# Side-chain replacements in a minibinder against a streptococcal SnoaL-like protein

The binder covered a broad surface of its target, a SnoaL-like domain-containing protein from Streptococcus. Part of this surface was a stretch of β-strands bearing nonpolar side chains and a couple of arginines, and part was a cluster of aromatic residues on helices. The starting minibinder had 66 residues, with four strands followed by a C-terminal loop.

Target sequence: MTILEHYFYLSDLAVTDKRSLQKLCCLFKDDAIIEANDGHRYSGRREIDSFFTEFFSRNAETRHLYDIRELSDTVQQANWGVVCRRKNGAYIALTGTDIAEVEDGKISHLTITSNN

Starting binder sequence: MSELDDDDYEIESVSVDNLKSGGVSHVVYKYILRNKDGNIRIVLKIGDEEYITDLKDDDDDDLIVI

Co-folded model of the target and the binder:
């Protein structure tokens, strides 16, 4: 299982399972960077953990579908679709692309792009 | 549905992807629709399920995903 497949698997469990949320956060290096699909950049352990906890504070359910390619030994790309059910009952359903850089078995940089 | 006028939306684009979850493949259709006021509706069709995202003004920070 690639690290991006593990990421998506944990993402879909983390909405209801705090242990899966902790494991999702631990896929990242302490000095990792997330570039979110709104262009905002989250750098380091505290901001990365906040990115995920804030997401799950808004969403009651997530479901990812993906097609993952290993572009190199250190770079993975996922084409994805996601369905999020917000806690207010509204749906967010989007497609997009992730680029993950991997170092020492952890994500060092994740870029999330949504295709609208 | 009563909050939006579905008859005014027209298809702007359609795309299709084959995506997986846990080794199970799904065909995912994405429809981008636009009405006369410029509002965008995104419909993802996954098997027999459809999911609708209604966008206002094309800029919405609520669209952050993981």

All structures and effects described here came from computational prediction, and none was checked by experiment. Each trial was made on the best design so far, called the incumbent, and compared with it.

## Trial 1: aspartate 58 to tyrosine

With tyrosine at position 58, the binder was predicted to bind better, and it became the incumbent. Asp58, in the C-terminal loop, had made no steady contact, whereas Tyr58 rested against target Ile92. A close approach between two negative charges, binder Asp61 and target Asp38, also disappeared. Covering a nonpolar side chain with a ring and easing that repulsion could both have contributed.

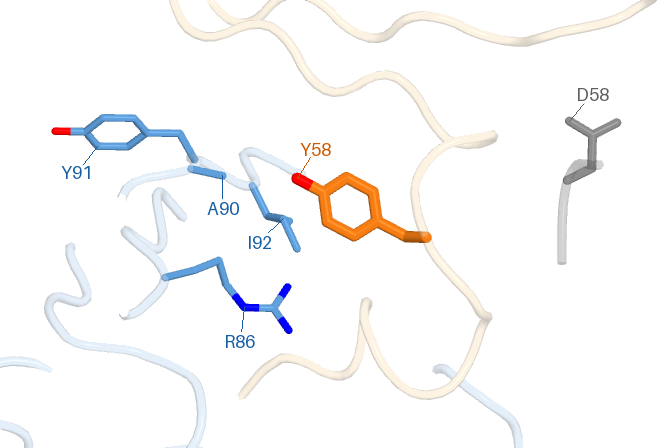
Aspartate 58 (gray, old binder laid onto the new pose) to tyrosine (orange), with target Arg86, Ala90, Tyr91 and Ile92 in blue. Here and below, any dashes link polar atoms that lie close in one sampled model; some don't hold up in repeat predictions, and the text doesn't count them.

## Trial 2: leucine 19 to alanine, tyrosine 58 to leucine, isoleucine 66 to threonine

Predicted binding was far weaker with these three replacements, which were dropped. In the binder's first strand, Ala19 still touched target Leu65 and Tyr66 but no longer reached Trp80. Leu58 kept the contact with target Ile92. At the C-terminus, Thr66 gained a hydrogen bond to target His64 but lost the backbone bond to Tyr7 and the packing against Ser11 and Phe56. Reduced nonpolar contact at positions 19 and 66 was a plausible cause, although no replacement was isolated.

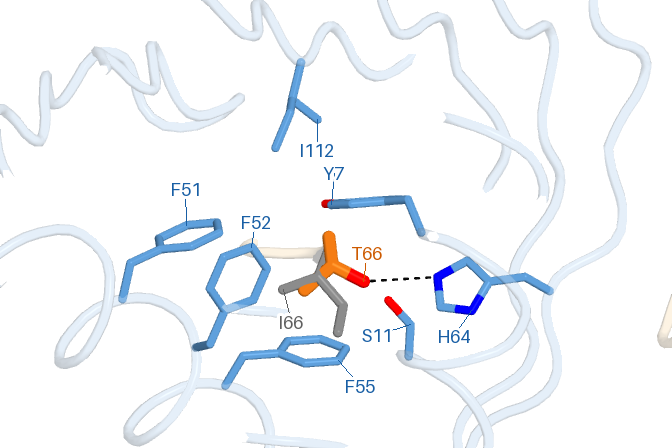
Isoleucine 66 to threonine, with target Tyr7, Phe51, Phe52, Phe55 and His64.

## Trial 3: lysine 20 to phenylalanine, tyrosine 58 to proline, isoleucine 66 to valine

This combination was computed to be unfavorable, and the incumbent stayed. Binder Phe20 preserved the backbone hydrogen bond with target Tyr66 and added contact with Asp67. Pro58 gave up the packing against target Ile92, while the shorter Val66 kept its bond to target Tyr7 but fell short of Ser11 and Phe56. The losses in the loop may have outweighed anything the new ring offered.

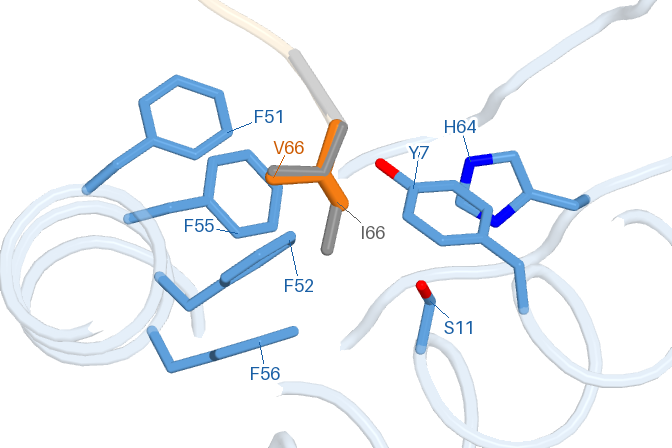
Isoleucine 66 to valine, with target Tyr7, Ser11, Phe51, Phe52, Phe55 and Phe56.

## Trial 4: histidine 26 to tyrosine

Tyrosine at position 26 left predicted binding about the same and was not kept. From the binder's second strand, either ring lay against target Leu65, so the two seemed to do the same job. A new contact between binder Leu19 and target Asp67 brought no evident benefit.

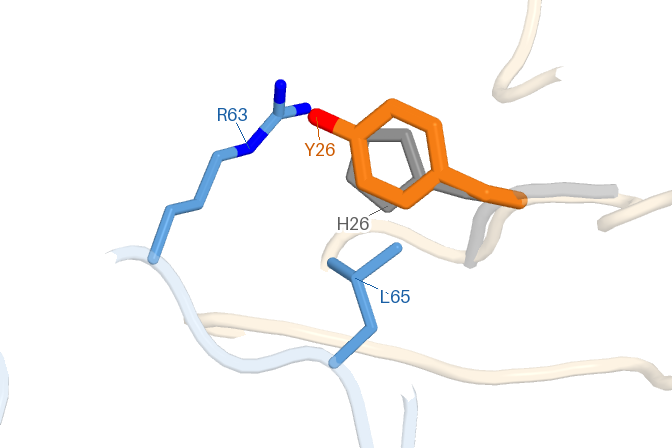
Histidine 26 to tyrosine, beside target Arg63 and Leu65.

## Trial 5: aspartate 60 to proline

The Pro60 variant was level with the incumbent by the score and did not displace it. Both residues at this loop position only grazed target Asp38. So marginal a contact might explain why removing a charge and restricting the backbone mattered little.

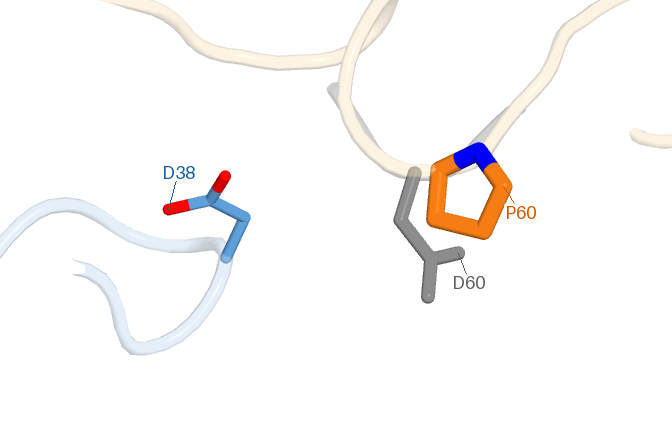
Aspartate 60 to proline, near target Asp38.

## Trial 6: leucine 19 to arginine, lysine 30 to alanine, isoleucine 66 to glutamine

This variant was predicted to bind far worse and was discarded. It could not be placed reliably on the target, so its contacts were unknown. In the incumbent, Leu19 had packed against target Leu65, Tyr66 and Trp80, Lys30 had hydrogen-bonded to target Thr95 and Asn115, and Ile66 had sat among the target's phenylalanines. Putting polar groups into two nonpolar sites while removing hydrogen bonds probably disturbed too much at once.

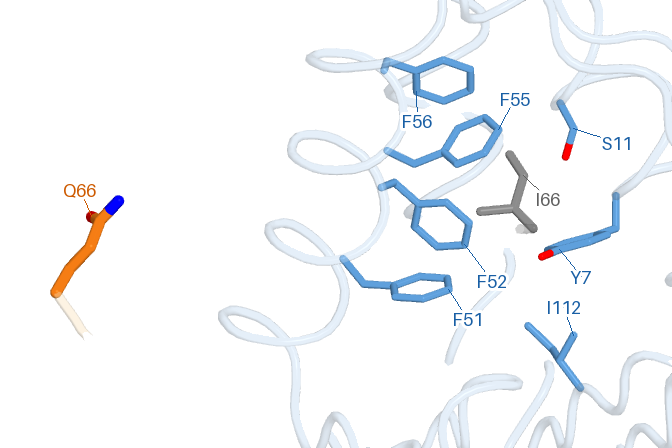
Isoleucine 66 to glutamine, laid onto the earlier design's pose, with target Tyr7, Phe51, Phe52, Phe55 and Phe56.

## Trial 7: valine 28 to tryptophan, leucine 55 to lysine, leucine 63 to glutamate

Together these replacements were computed to be strongly unfavorable, and none was retained. Binder Val28 had only brushed target Leu65, Leu55 had touched target Asn116, and Leu63 had packed against target Ile92 while its backbone bonded to Asn37. No dependable arrangement emerged for the new complex. Crowding by tryptophan or the charges replacing two loop leucines could have been responsible.

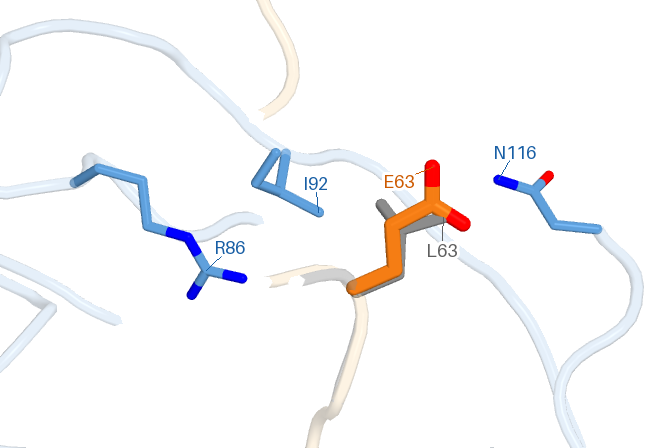
Leucine 63 to glutamate, with target Arg86, Ile92 and Asn116.

## Trial 8: leucine 19 to isoleucine, aspartate 61 to glutamate, isoleucine 66 to histidine

By the score, this design was far inferior, so the incumbent remained. Its position on the target was too uncertain to assign contacts. Binder Asp61 had made only glancing contact with target Asp38 and Arg58, which put more suspicion on the other two sites. Isoleucine branches closer to the backbone than leucine, and histidine is more polar than isoleucine, so either could have upset nonpolar packing.

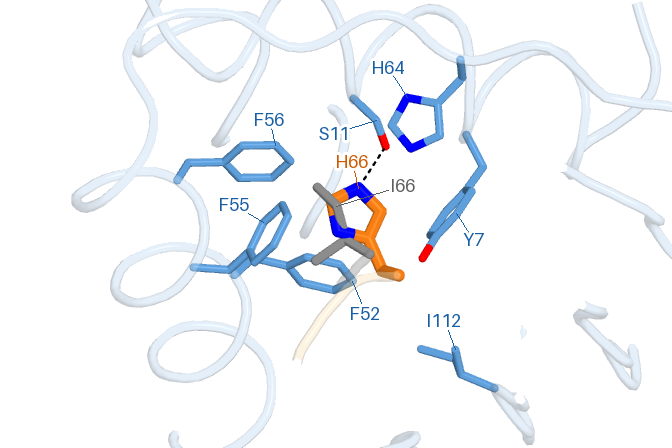
Isoleucine 66 to histidine, with target Tyr7, Phe52, Phe55, Phe56 and His64.

## Trial 9: isoleucine 52 to valine, aspartate 60 to proline, isoleucine 66 to valine

Predicted binding was essentially unchanged, and the set was not adopted. Binder positions 52 and 60 remained at the fringe, near target Tyr91 and Asp38 respectively. Val66 again lost target Ser11 and Phe56, and binder Asp62 lost its salt bridge with target Arg86. The tolerance of valine here suggested that the decline in trial 3 owed more to Pro58 or Phe20.

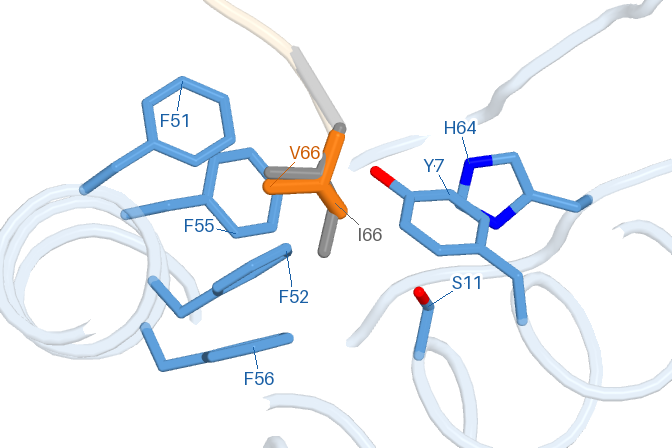
Isoleucine 66 to valine, with target Ser11, Phe51, Phe52, Phe55 and Phe56.

## Trial 10: lysine 20 to threonine, leucine 55 to valine, isoleucine 66 to leucine

The resulting binder was predicted to bind worse and was set aside. Thr20 held the backbone bond with target Tyr66, and Leu66 kept all of isoleucine's partners while also packing against target Tyr7. However, binder positions 55 and 42 both lost touch with target Asn116, and binder Leu44 with target Thr95. Those losses may have mattered, but contacts were gained elsewhere too, leaving the cause unresolved.

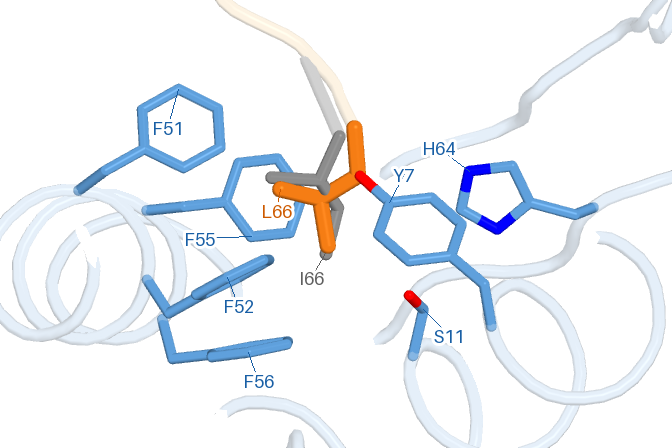
Isoleucine 66 to leucine, with target Tyr7, Ser11, Phe51, Phe52, Phe55 and Phe56.

## Trial 11: leucine 19 to tyrosine

Tyrosine at position 19 weakened predicted binding, so leucine stayed. The ring kept the contacts with target Leu65, Tyr66 and Trp80, reached Asn79, and hydrogen-bonded to the Trp80 backbone. Elsewhere, the salt bridge between binder Glu49 and target Arg63 broke. The bulkier residue may have shifted the binder, gaining local contacts at the expense of overall fit.

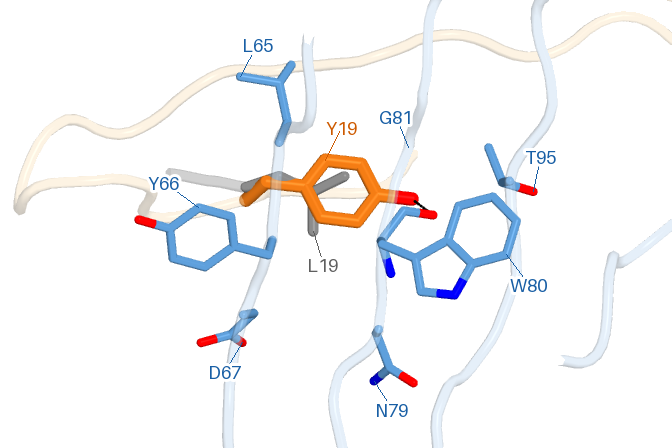
Leucine 19 to tyrosine, with target Leu65, Tyr66, Asn79 and Trp80.

## Trial 12: lysine 20 to asparagine

The change to asparagine was computed to be roughly neutral and was not carried forward. Binder Asn20 kept the backbone pairing with target Tyr66 and added another hydrogen bond to that residue's backbone, while binder Asp62 lost its salt bridge to target Arg86. The pairing had survived phenylalanine and threonine too, as suits an interaction between main-chain atoms.

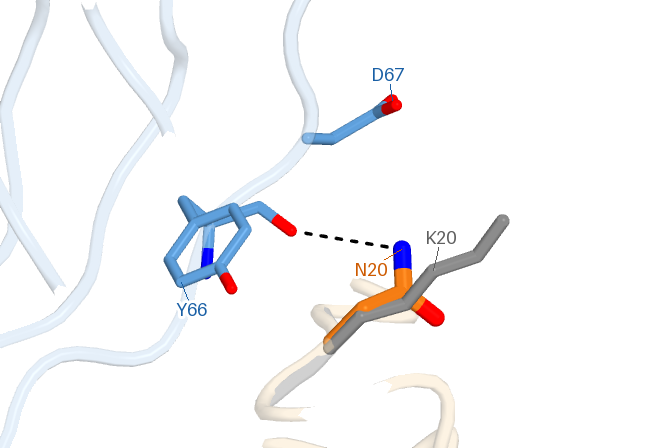
Lysine 20 to asparagine, beside target Tyr66 and Asp67.

## Trial 13: histidine 26 to tyrosine, lysine 30 to asparagine, aspartate 62 to glutamate

Predicted binding was stronger, and all three replacements joined Tyr58 in the new incumbent. Binder Tyr26 lay against target Leu65, as histidine had. Asn30 kept the hydrogen bond and packing with target Thr95 but lost the bond to Asn115. The longer Glu62 preserved the salt bridge with target Arg86 and traded a backbone hydrogen bond for packing against that arginine.

Elsewhere, binder Leu19 gained target Asp67 and Asn79, binder Ser21 bonded to the backbone of target His64, and binder Leu44 lost target Thr95. Since Tyr26 alone had been neutral, the gain probably involved Asn30, Glu62 or the combination.

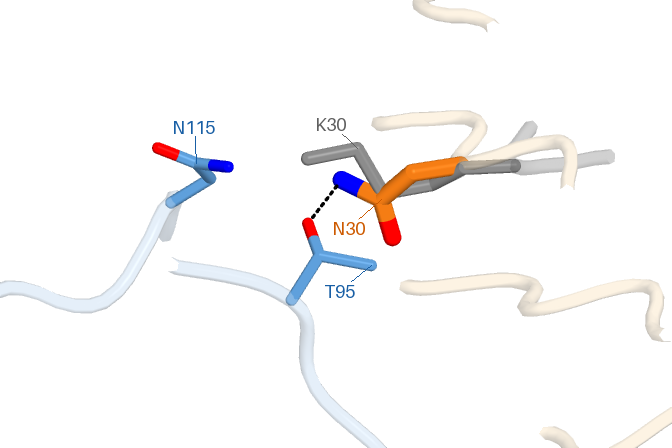
Lysine 30 to asparagine, with target Thr95 and Asn115.

## Trial 14: isoleucine 66 to proline

A terminal proline was predicted to bind about equally well, and isoleucine was retained. Binder Pro66 still touched target Phe52 and Phe55 but not Ser11, Phe51 or Phe56, and its backbone hydrogen bond moved from target Tyr7 to His64. Partial coverage of the aromatic cluster by a nonpolar residue was apparently enough.

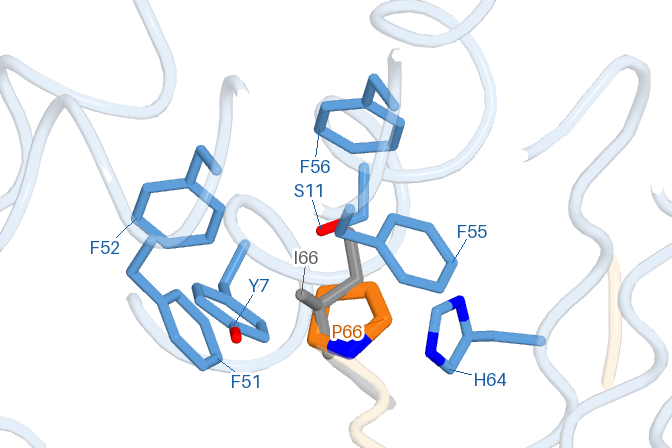
Isoleucine 66 to proline, with target Tyr7, Phe52, Phe55 and His64.

## Trial 15: valine 65 to glutamine

Glutamine at position 65 made little difference by the score, and the incumbent stood. Like valine, it bonded through its backbone to target Asn37 and packed against Trp80 and Val82, and it also reached Leu94. Its methylene groups may have stood in for valine's nonpolar surface.

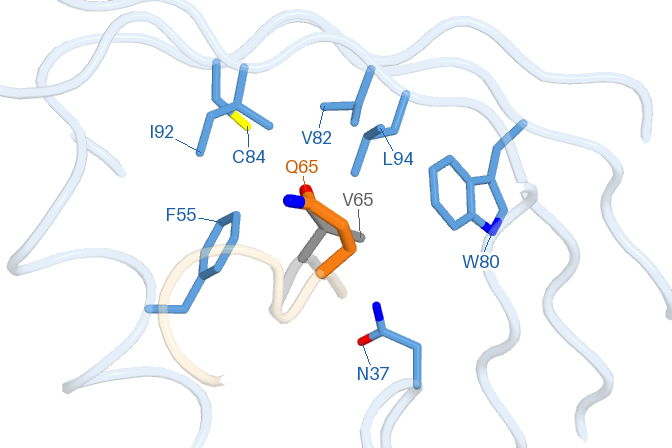
Valine 65 to glutamine, with target Asn37, Trp80, Val82 and Leu94.

## Trial 16: leucine 44 to arginine

This single replacement made predicted binding far weaker and was rejected. Leu44, in the binder's third strand, had rested on target Ala93, and arginine touched both Ala93 and Leu94. Meanwhile, binder Leu19 lost target Asn79 and Trp80, and binder Ser21 lost its bond to target His64. A long, charged side chain on this nonpolar patch was probably costly to bury and may have displaced the first strand.

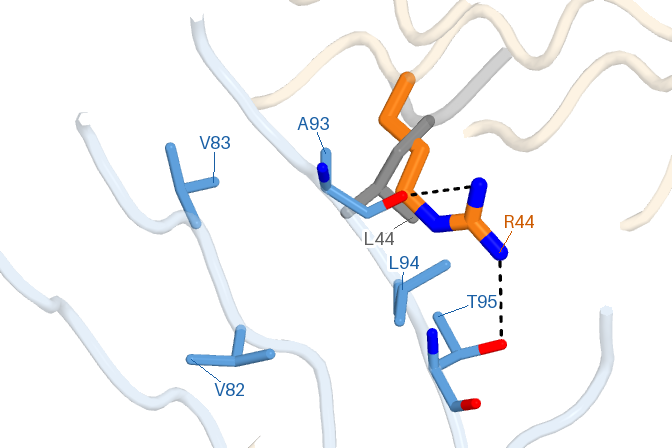
Leucine 44 to arginine, with target Val82, Val83, Ala93, Leu94 and Thr95.

## Trial 17: asparagine 30 to tyrosine, glutamate 49 to methionine, tyrosine 51 to isoleucine

The variant was inferior by the score and was not kept. Binder Tyr30 packed against target Thr95 without the hydrogen bond, and Met49 lost the salt bridge to target Arg63. Ile51 retained target Val83, Tyr91 and Ala93 and added Ile92. The salt bridge from binder Glu62 to target Arg86 also disappeared. Added packing seemed not to repay the lost polar interactions, though the three effects could not be separated.

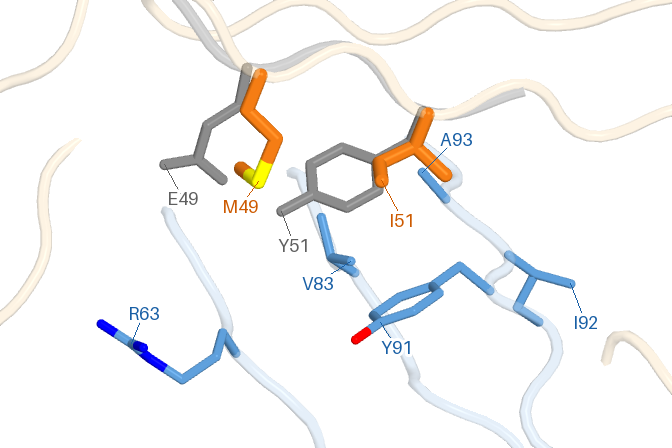
Tyrosine 51 to isoleucine and glutamate 49 to methionine, with target Arg63, Val83, Tyr91, Ile92 and Ala93.

## What the target wanted from a binder

The best design came from trial 13 and carried Tyr26, Asn30, Tyr58 and Glu62. It was predicted to bind far better than the starting design.

Final binder sequence: MSELDDDDYEIESVSVDNLKSGGVSYVVYNYILRNKDGNIRIVLKIGDEEYITDLKDYDDDELIVI

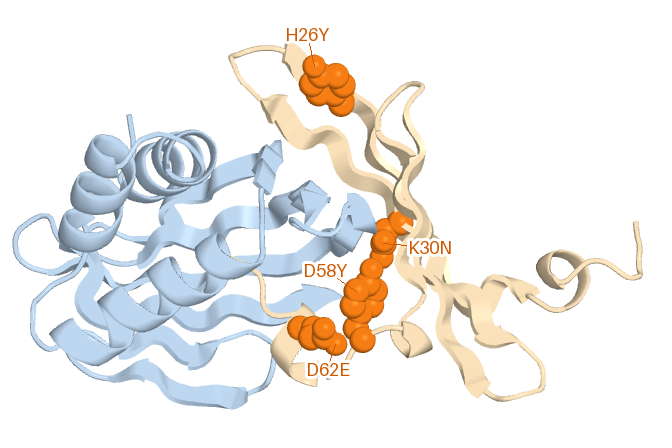
The final complex, with the target pale blue, the binder pale orange and the side chains that differ from the start as orange spheres.

The predictions favored nonpolar side chains against the target's strands: binder Leu19 on target Leu65, Tyr66 and Trp80, binder Leu44 on target Ala93, and binder Tyr58 on target Ile92. Single replacements supported each choice. Around these, the best design had acids at binder positions 49 and 62 facing target Arg63 and Arg86, and a hydrogen-bonding residue at 30 facing target Thr95, although that evidence came from combined replacements. Backbone bonds from binder positions 20 and 65 persisted through side-chain changes.

At binder position 66, isoleucine, valine and proline all appeared compatible with the target's phenylalanines. Polar residues there occurred only in designs with far weaker predicted binding, but always alongside a replacement of Leu19. The clearest things to avoid were arginine at binder position 44 and tyrosine at 19, both of which added local contacts yet weakened predicted binding.